The target is a cupin domain-containing protein from Gammaproteobacteria. Its binding site spans strands and loops, mixing charged side chains with a tryptophan and several aliphatic residues.

Target sequence: MCSPPSRDLPAATSPHRETLLRSGCAWNGSLYLGYPLGQPQLTVQRLSLAAHERLDWQVHPMPSALYVLKGELRLETRDGAQSTRVLEGEAAGCLMNIIHRLIAGAEPVEALLFHAGVEGMPVGLGERGEMPDA

Starting antibody Fv: VH: EVQLVESGGGLVQPGGSLRLSCAASGFTSGLIIMNWVRQAPGKGLEWVGQIIVILTVVTTHYAESVKGRFTISRDDSKNSLYLQMNSLKTEDTAVYYCARESATSMEIDYWGQGTTVTVSS VL: DIVMTQTPLSLSVTPGQPASISCKSSQSRADSDGYMYVNWVLQKPGQSPQRLIYETSNRASGVPDRFSGSGSGTDFTLKISRVEAEDVGVYYCMQLIGGITFGQGTKLEIK

Predicted complex (target, then binder):
Amino acid sequence: MCSPPSRDLPAATSPHRETLLRSGCAWNGSLYLGYPLGQPQLTVQRLSLAAHERLDWQVHPMPSALYVLKGELRLETRDGAQSTRVLEGEAAGCLMNIIHRLIAGAEPVEALLFHAGVEGMPVGLGERGEMPDA
Amino acid sequence: EVQLVESGGGLVQPGGSLRLSCAASGFTSGLIIMNWVRQAPGKGLEWVGQIIVILTVVTTHYAESVKGRFTISRDDSKNSLYLQMNSLKTEDTAVYYCARESATSMEIDYWGQGTTVTVSS
Amino acid sequence: DIVMTQTPLSLSVTPGQPASISCKSSQSRADSDGYMYVNWVLQKPGQSPQRLIYETSNRASGVPDRFSGSGSGTDFTLKISRVEAEDVGVYYCMQLIGGITFGQGTKLEIK
């Protein structure tokens, strides 16, 4: 008597979790010194960039994370001293209180951003205040 | 309209101190990048230092020629920035400008009129 | 440290003739897409600097279209297609990464 074929068993896969990011530091090694105080207000944004598109310089005054759904992002500090790439399917800790920008690679980018903020605090700051939503 | 007005220049002896002010108006951003730039008589422009304000978080950077002697600060209750100059030398003689740096377009988009500092015995 | 080197340091031009100023940086940004943006400012006699060109090639508001900027890598150029009397002054290139670095300045005079 043969064992039943494993392909005919139901895919009794338990819920599968994969940790994509667990960090107290941003991608450049800078330490998150705490969450802002106040009534929590979480924000999740979907970011869509054309190939080679660059976002304006910005800063997040709270711990933030990103996840690349499609394409590849380059992240860089304004002083040019530090940069990194975040590939499709990867997550990274965003910079907190450090001016930076995001640059799409050779292909269009889709990404999610998550900000652990508080009511009344803008999730992004540029020279004209809060970064606009689309 | 954005306006920048420097003040506090004057005559001072070597080793002395002087505080310059930059009154800024027309800003509404929680992200402010400001520079001090100087120009010695008959010479070119020279960067002195920078202050970056992100809500309540402040960072500063300085040219090597002034590190340890000059301090840039702001008054949280005012639209004013300061350049505290200590241990002044004759080579610090210059017109001092405050200048706003645009985060978006990577330029200095506003310049003040300048204030003159003379360091002489 | 980045050094910005302008040539020429002095320029005397007949009105209506073109002028060209070169700015070379000692290095480019190593950790970026290879882009370095250069700005140009003009300081007219007795005045504060005023912006002309930002991000290498964009004219600031109110700047006449006879001014143009170009360049890439470490080599940048400001051109004036037809010099006018009001264009006299000192032209500086500058970069903003890690603090501001100015070129030495190019004094433009009318012949």

Numbering is sequential along each chain. Binder residues carry the label VH or VL, and unlabelled residues belong to the target. All structures and binding outcomes are computed estimates, and none has been measured. Each candidate is compared with its parent, the best design so far.

## Candidate 1

VL S32D leaves predicted binding about the same and is not kept. The serine only grazes Arg74 and Glu76, whereas aspartate forms a salt bridge with Arg74. However, VL Asp31 now lies near Glu76, and their repulsion may cancel the benefit.

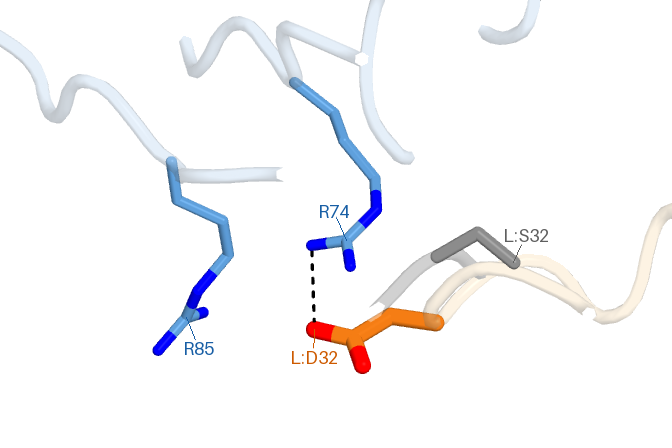
VL S32D with the old binder overlaid on the new pose, showing the old side chain in gray, the new in orange, and target Arg74 and Arg85 in blue. Throughout, dashed lines are the polar contacts of just the one model drawn; the description keeps to bonds found in a majority of the models.

## Candidate 2

VH M106G gives a predicted loss. This CDR-H3 methionine rests against Trp57 and Arg78. Glycine presumably gives up that packing and loosens the loop, though the candidate cannot be placed reliably on the target.

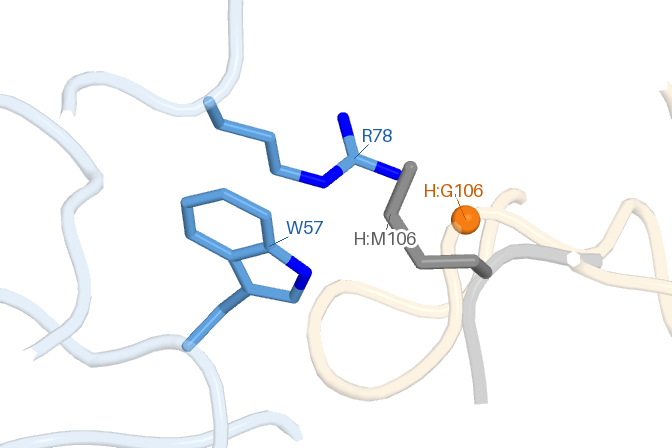
VH M106G beside target Trp57 and Arg78.

## Candidate 3

VH I33P/VL S32F comes out far behind in the prediction. In the parent, VH Ile33 contacts Ile99, while VL Ser32 hardly reaches the target. Proline could distort CDR-H1 and phenylalanine could crowd the interface, but no dependable model of the complex supports either explanation.

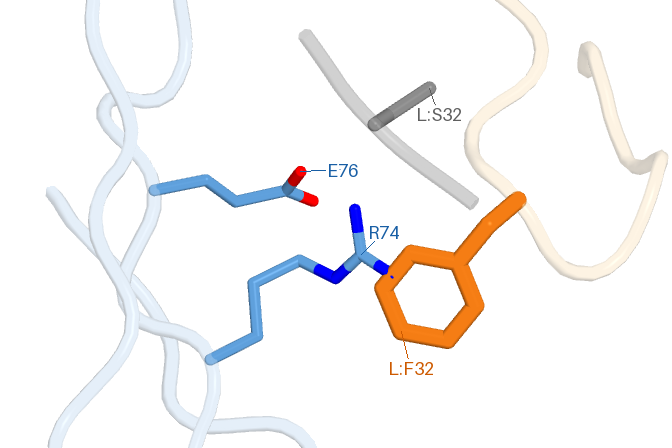
VL S32F overlaid on the parent's pose, near target Arg74 and Glu76.

## Candidate 4

The predicted effect of VH M106Q is neutral, so the parent stays. Glutamine lies against Trp57 and Arg78 as methionine does, suggesting that a long polar side chain can serve here too.

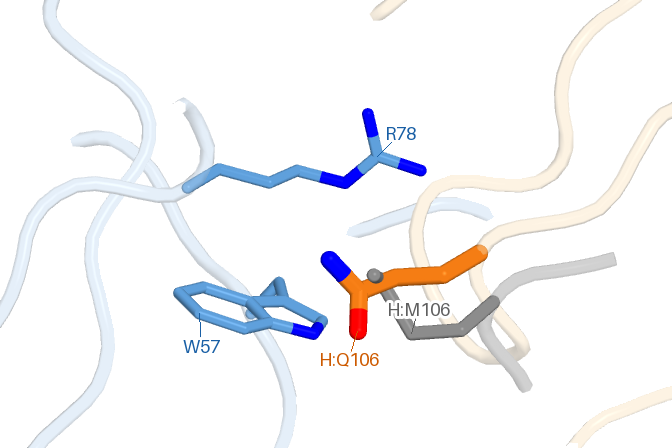
VH M106Q with target Trp57 and Arg78.

## Candidate 5

VH I33P/L55K/V57I is predicted to diminish binding greatly. In the parent's CDR-H2, VH Leu55 meets Pro61 and Leu125, and VH Val57 brushes Asn97. The new contacts are uncertain. A charge on this nonpolar patch and the recurring proline are both plausible causes.

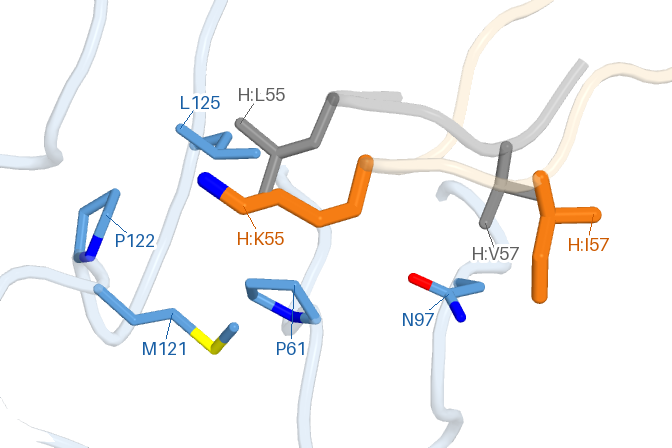
VH L55K/V57I overlaid on the parent's pose, near target Pro61, Asn97 and Leu125.

## Candidate 6

VH I33Q/VL D33Y/VL Y35M produces a large predicted loss. It replaces the isoleucine touching Ile99, the aspartate paired with Arg54 and a tyrosine skimming that arginine. No trustworthy binding geometry emerges, and the loss cannot be assigned to one mutation.

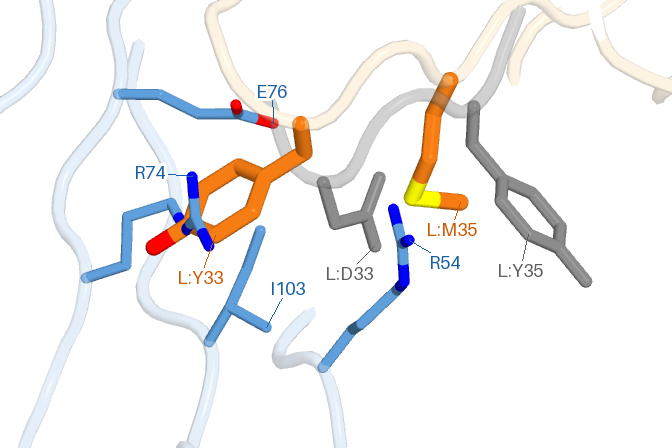
VL D33Y/Y35M overlaid on the parent's pose, near target Arg54, Arg74, Glu76 and Ile103.

## Candidate 7

VH A103V brings a large predicted gain and becomes the parent. Alanine in CDR-H3 touches Glu127 and hydrogen-bonds to it through the backbone. Valine preserves both contacts, reaches Trp57 and adds a backbone hydrogen bond to Arg78. Its branched side chain probably fills space beside the tryptophan and seats the loop better.

The changes extend to CDR-L1, where VL Asp31 gains a salt bridge with Arg101 and VL Ser32 gains hydrogen bonds to Arg74 and Glu76.

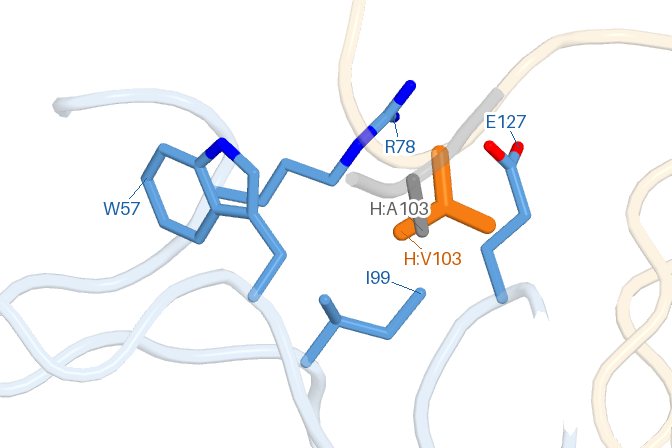
VH A103V among target Trp57, Arg78, Ile99 and Glu127.

## Candidate 8

For VH L55E/E101W, the predicted effect is strongly negative. The parent's VH Leu55 covers Pro61, Met121 and Leu125, and VH Glu101 forms a salt bridge with Arg78. Although the new arrangement is unresolved, both mutations look mismatched: one puts charge on a hydrophobic surface, and the other removes an arginine's partner.

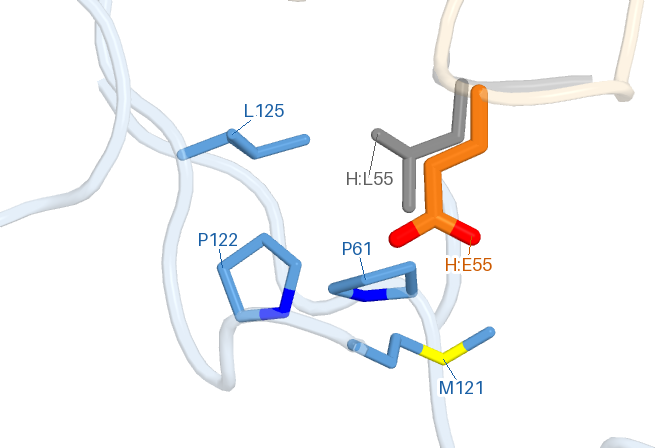
VH L55E overlaid on the parent's pose, near target Pro61, Met121, Pro122 and Leu125.

## Candidate 9

VH L31R falls far behind in the prediction. This CDR-H1 leucine nestles among Val59, Ile99, Leu125 and Gly126. With arginine there is no reliable placement, probably because these neighbours cannot compensate for burying a charge.

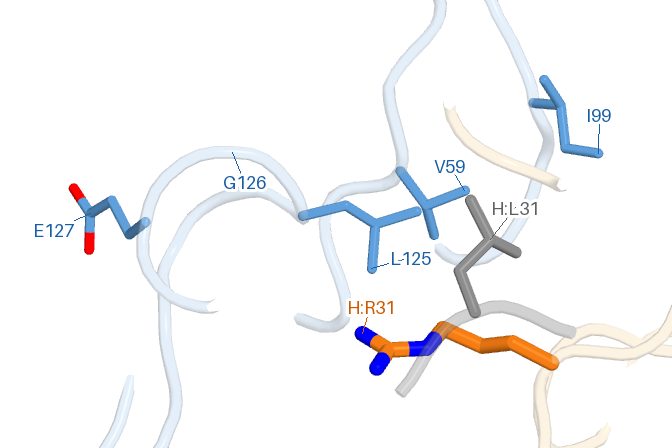
VH L31R among target Val59, Ile99, Leu125 and Gly126.

## Candidate 10

VH S102Y/VL S32Y is predicted to diminish binding sharply. VH Ser102 hydrogen-bonds to Glu127 and, through its backbone, to Arg78, while VL Ser32 bonds to Arg74 and Glu76. The tyrosines lose these bonds: the first merely grazes Arg78 and Arg128, and the second leans on Arg74. One or both rings may be too bulky for close polar contact.

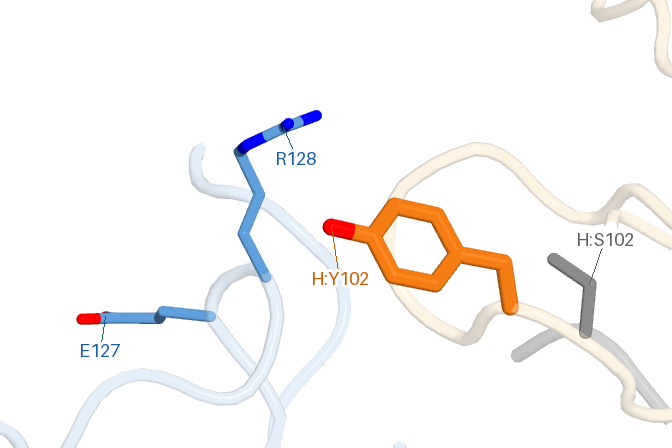
VH S102Y near target Glu127 and Arg128.

## Candidate 11

VH G30R/VL D31W/VL L96A comes out ahead in the prediction and is carried forward. Where glycine scarcely meets Leu125, VH Arg30 forms a salt bridge with Glu130. VL Trp31 trades the aspartate's bridge to Arg101 for packing against Trp57 and Gly80. VL position 96 has no stable target contact before or after. Either new interaction could explain the gain, but no mutation is tested alone.

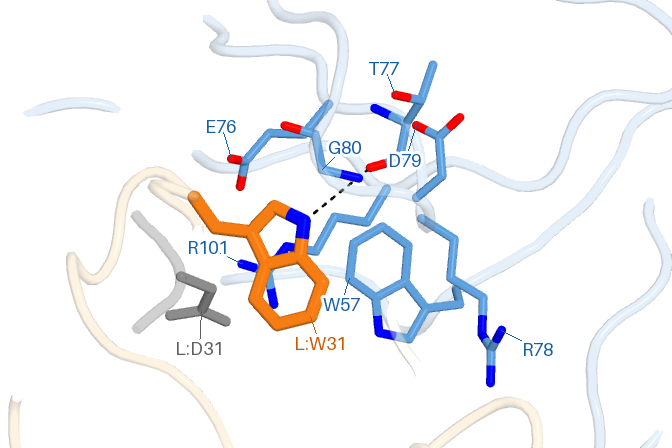
VL D31W with target Trp57, Gly80 and Arg101.

## Candidate 12

VH M106E/VL W31V is predicted to boost binding and becomes the parent. Glutamate gives up methionine's contact with Arg78 but stays against Trp57 and hydrogen-bonds to it, plausibly through the indole NH. The smaller VL Val31 sits against Arg74, Glu76 and Ser83 instead of Trp57 and Gly80.

Nearby, VH Thr104 gains a hydrogen bond to Asp56 and VL Arg29 settles against Trp57, although VL Asp33 loses its salt bridge with Arg54.

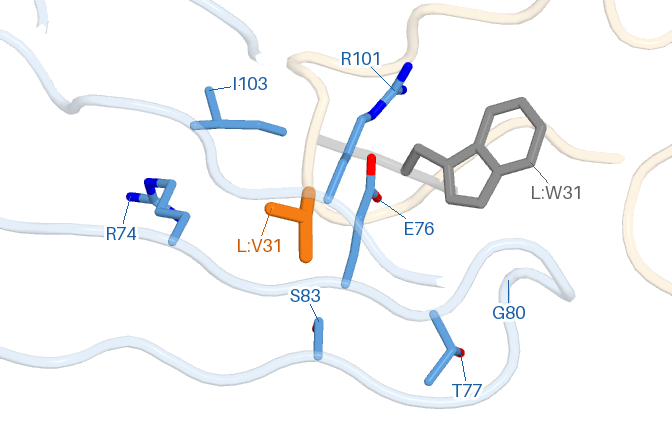
VL W31V with target Arg74, Glu76, Gly80 and Ser83.

## Candidate 13

A large predicted loss follows VH L31V/VH I33F/VL Y37I. Of the leucine's partners, VH Val31 retains only Leu125. VH Phe33 meets Trp57 instead of Ile99, and VL Ile37 touches Arg54, where tyrosine had no lasting contact. The binder shifts and loses its bridge to Glu130, suggesting that shape matters here as well as hydrophobicity.

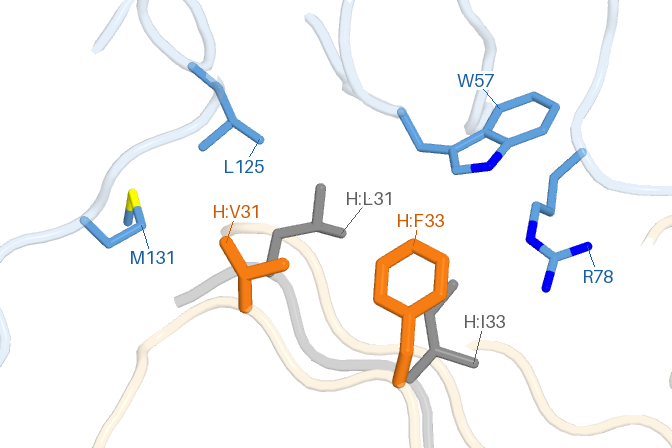
VH L31V/I33F with the old binder overlaid on the new pose, near target Trp57, Arg78, Leu125 and Met131.

## Candidate 14

VH E106M has a negative predicted effect. Methionine regains Arg78 but loses the hydrogen bond to Trp57. The contacts of VH Thr104 with Asp56 and VL Arg29 with Trp57 also disappear. This reversal isolates one mutation from candidate 12 and suggests that glutamate helps by organizing the surrounding contacts.

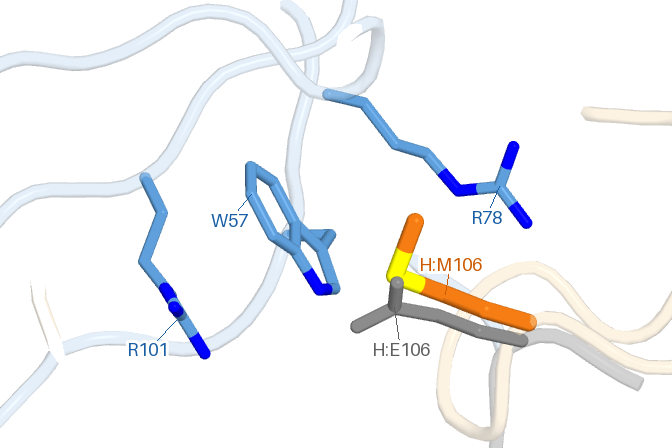
VH E106M beside target Trp57, Arg78 and Arg101.

## Candidate 15

VH S29R/L55I/S102L lands far behind in the prediction. VH Arg29 turns a glancing contact into a hydrogen bond to the Glu127 backbone. However, VH Ile55 no longer reaches Met121, and VH Leu102 replaces serine's hydrogen bond to Glu127 with packing. VH Leu31 also leaves Val59, Ile99 and Leu125, so the losses probably outweigh the new contacts.

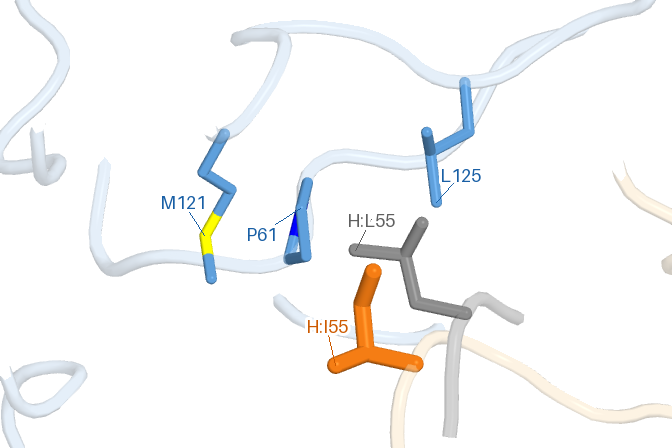
VH L55I near target Pro61, Met121 and Leu125.

## Candidate 16

VH S29D/VH E106G/VL Y37F gives a large predicted loss. Neither VH Asp29 nor VL Phe37 engages the target consistently, and their predecessors make little contact. VH Gly106 abandons Trp57 and only brushes Arg78. The links to Asp56 and Glu130 vanish, and VH Asp109 approaches the like-charged Glu127. A cost from glycine would agree with candidate 2, though the other mutations may contribute.

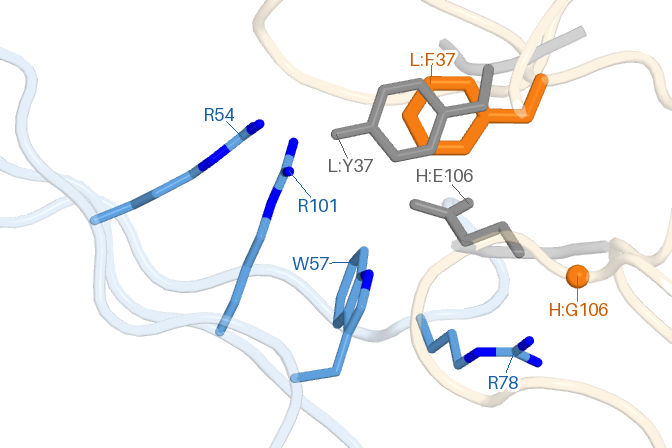
VH E106G/VL Y37F with target Arg54, Trp57, Arg78 and Arg101.

## The resulting design

Candidate 12 is the best overall, far ahead of the start in the prediction. It carries VH G30R/A103V/M106E and VL D31V/L96A.

Final sequence: VH: EVQLVESGGGLVQPGGSLRLSCAASGFTSRLIIMNWVRQAPGKGLEWVGQIIVILTVVTTHYAESVKGRFTISRDDSKNSLYLQMNSLKTEDTAVYYCARESVTSEEIDYWGQGTTVTVSS VL: DIVMTQTPLSLSVTPGQPASISCKSSQSRAVSDGYMYVNWVLQKPGQSPQRLIYETSNRASGVPDRFSGSGSGTDFTLKISRVEAEDVGVYYCMQAIGGITFGQGTKLEIK

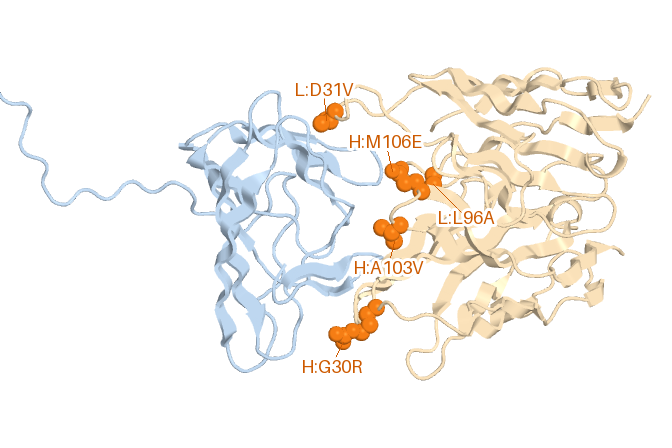
The final complex, with the target pale blue, the binder pale orange and side chains that differ from the start as orange spheres.

The predictions favor a CDR-H3 fitted closely around Trp57, Arg78 and Glu127. The clearest evidence supports a compact, branched valine at VH 103 and a hydrogen-bonding glutamate at VH 106. Alongside them, VH Glu101 pairs with Arg78, while the small polar VH Ser102 and VH Thr104 bond to Glu127 and Asp56, respectively.

They also favor aliphatic side chains over the patch formed by Val59, Pro61, Ile99, Met121 and Leu125, supplied by VH Leu31, VH Ile33 and VH Leu55. VH Arg30 opposite Glu130, and VL Val31 and VL Ser32 near Glu76, extend the interface, though their individual benefits are less certain.

The mutations most clearly to avoid are arginine at VH 31 and glycine at VH 106. Combined mutations also argue, more tentatively, against replacing VH Ile33, charging VH 55, removing the acid at VH 101 or adding bulk at VH 102 and VL 32.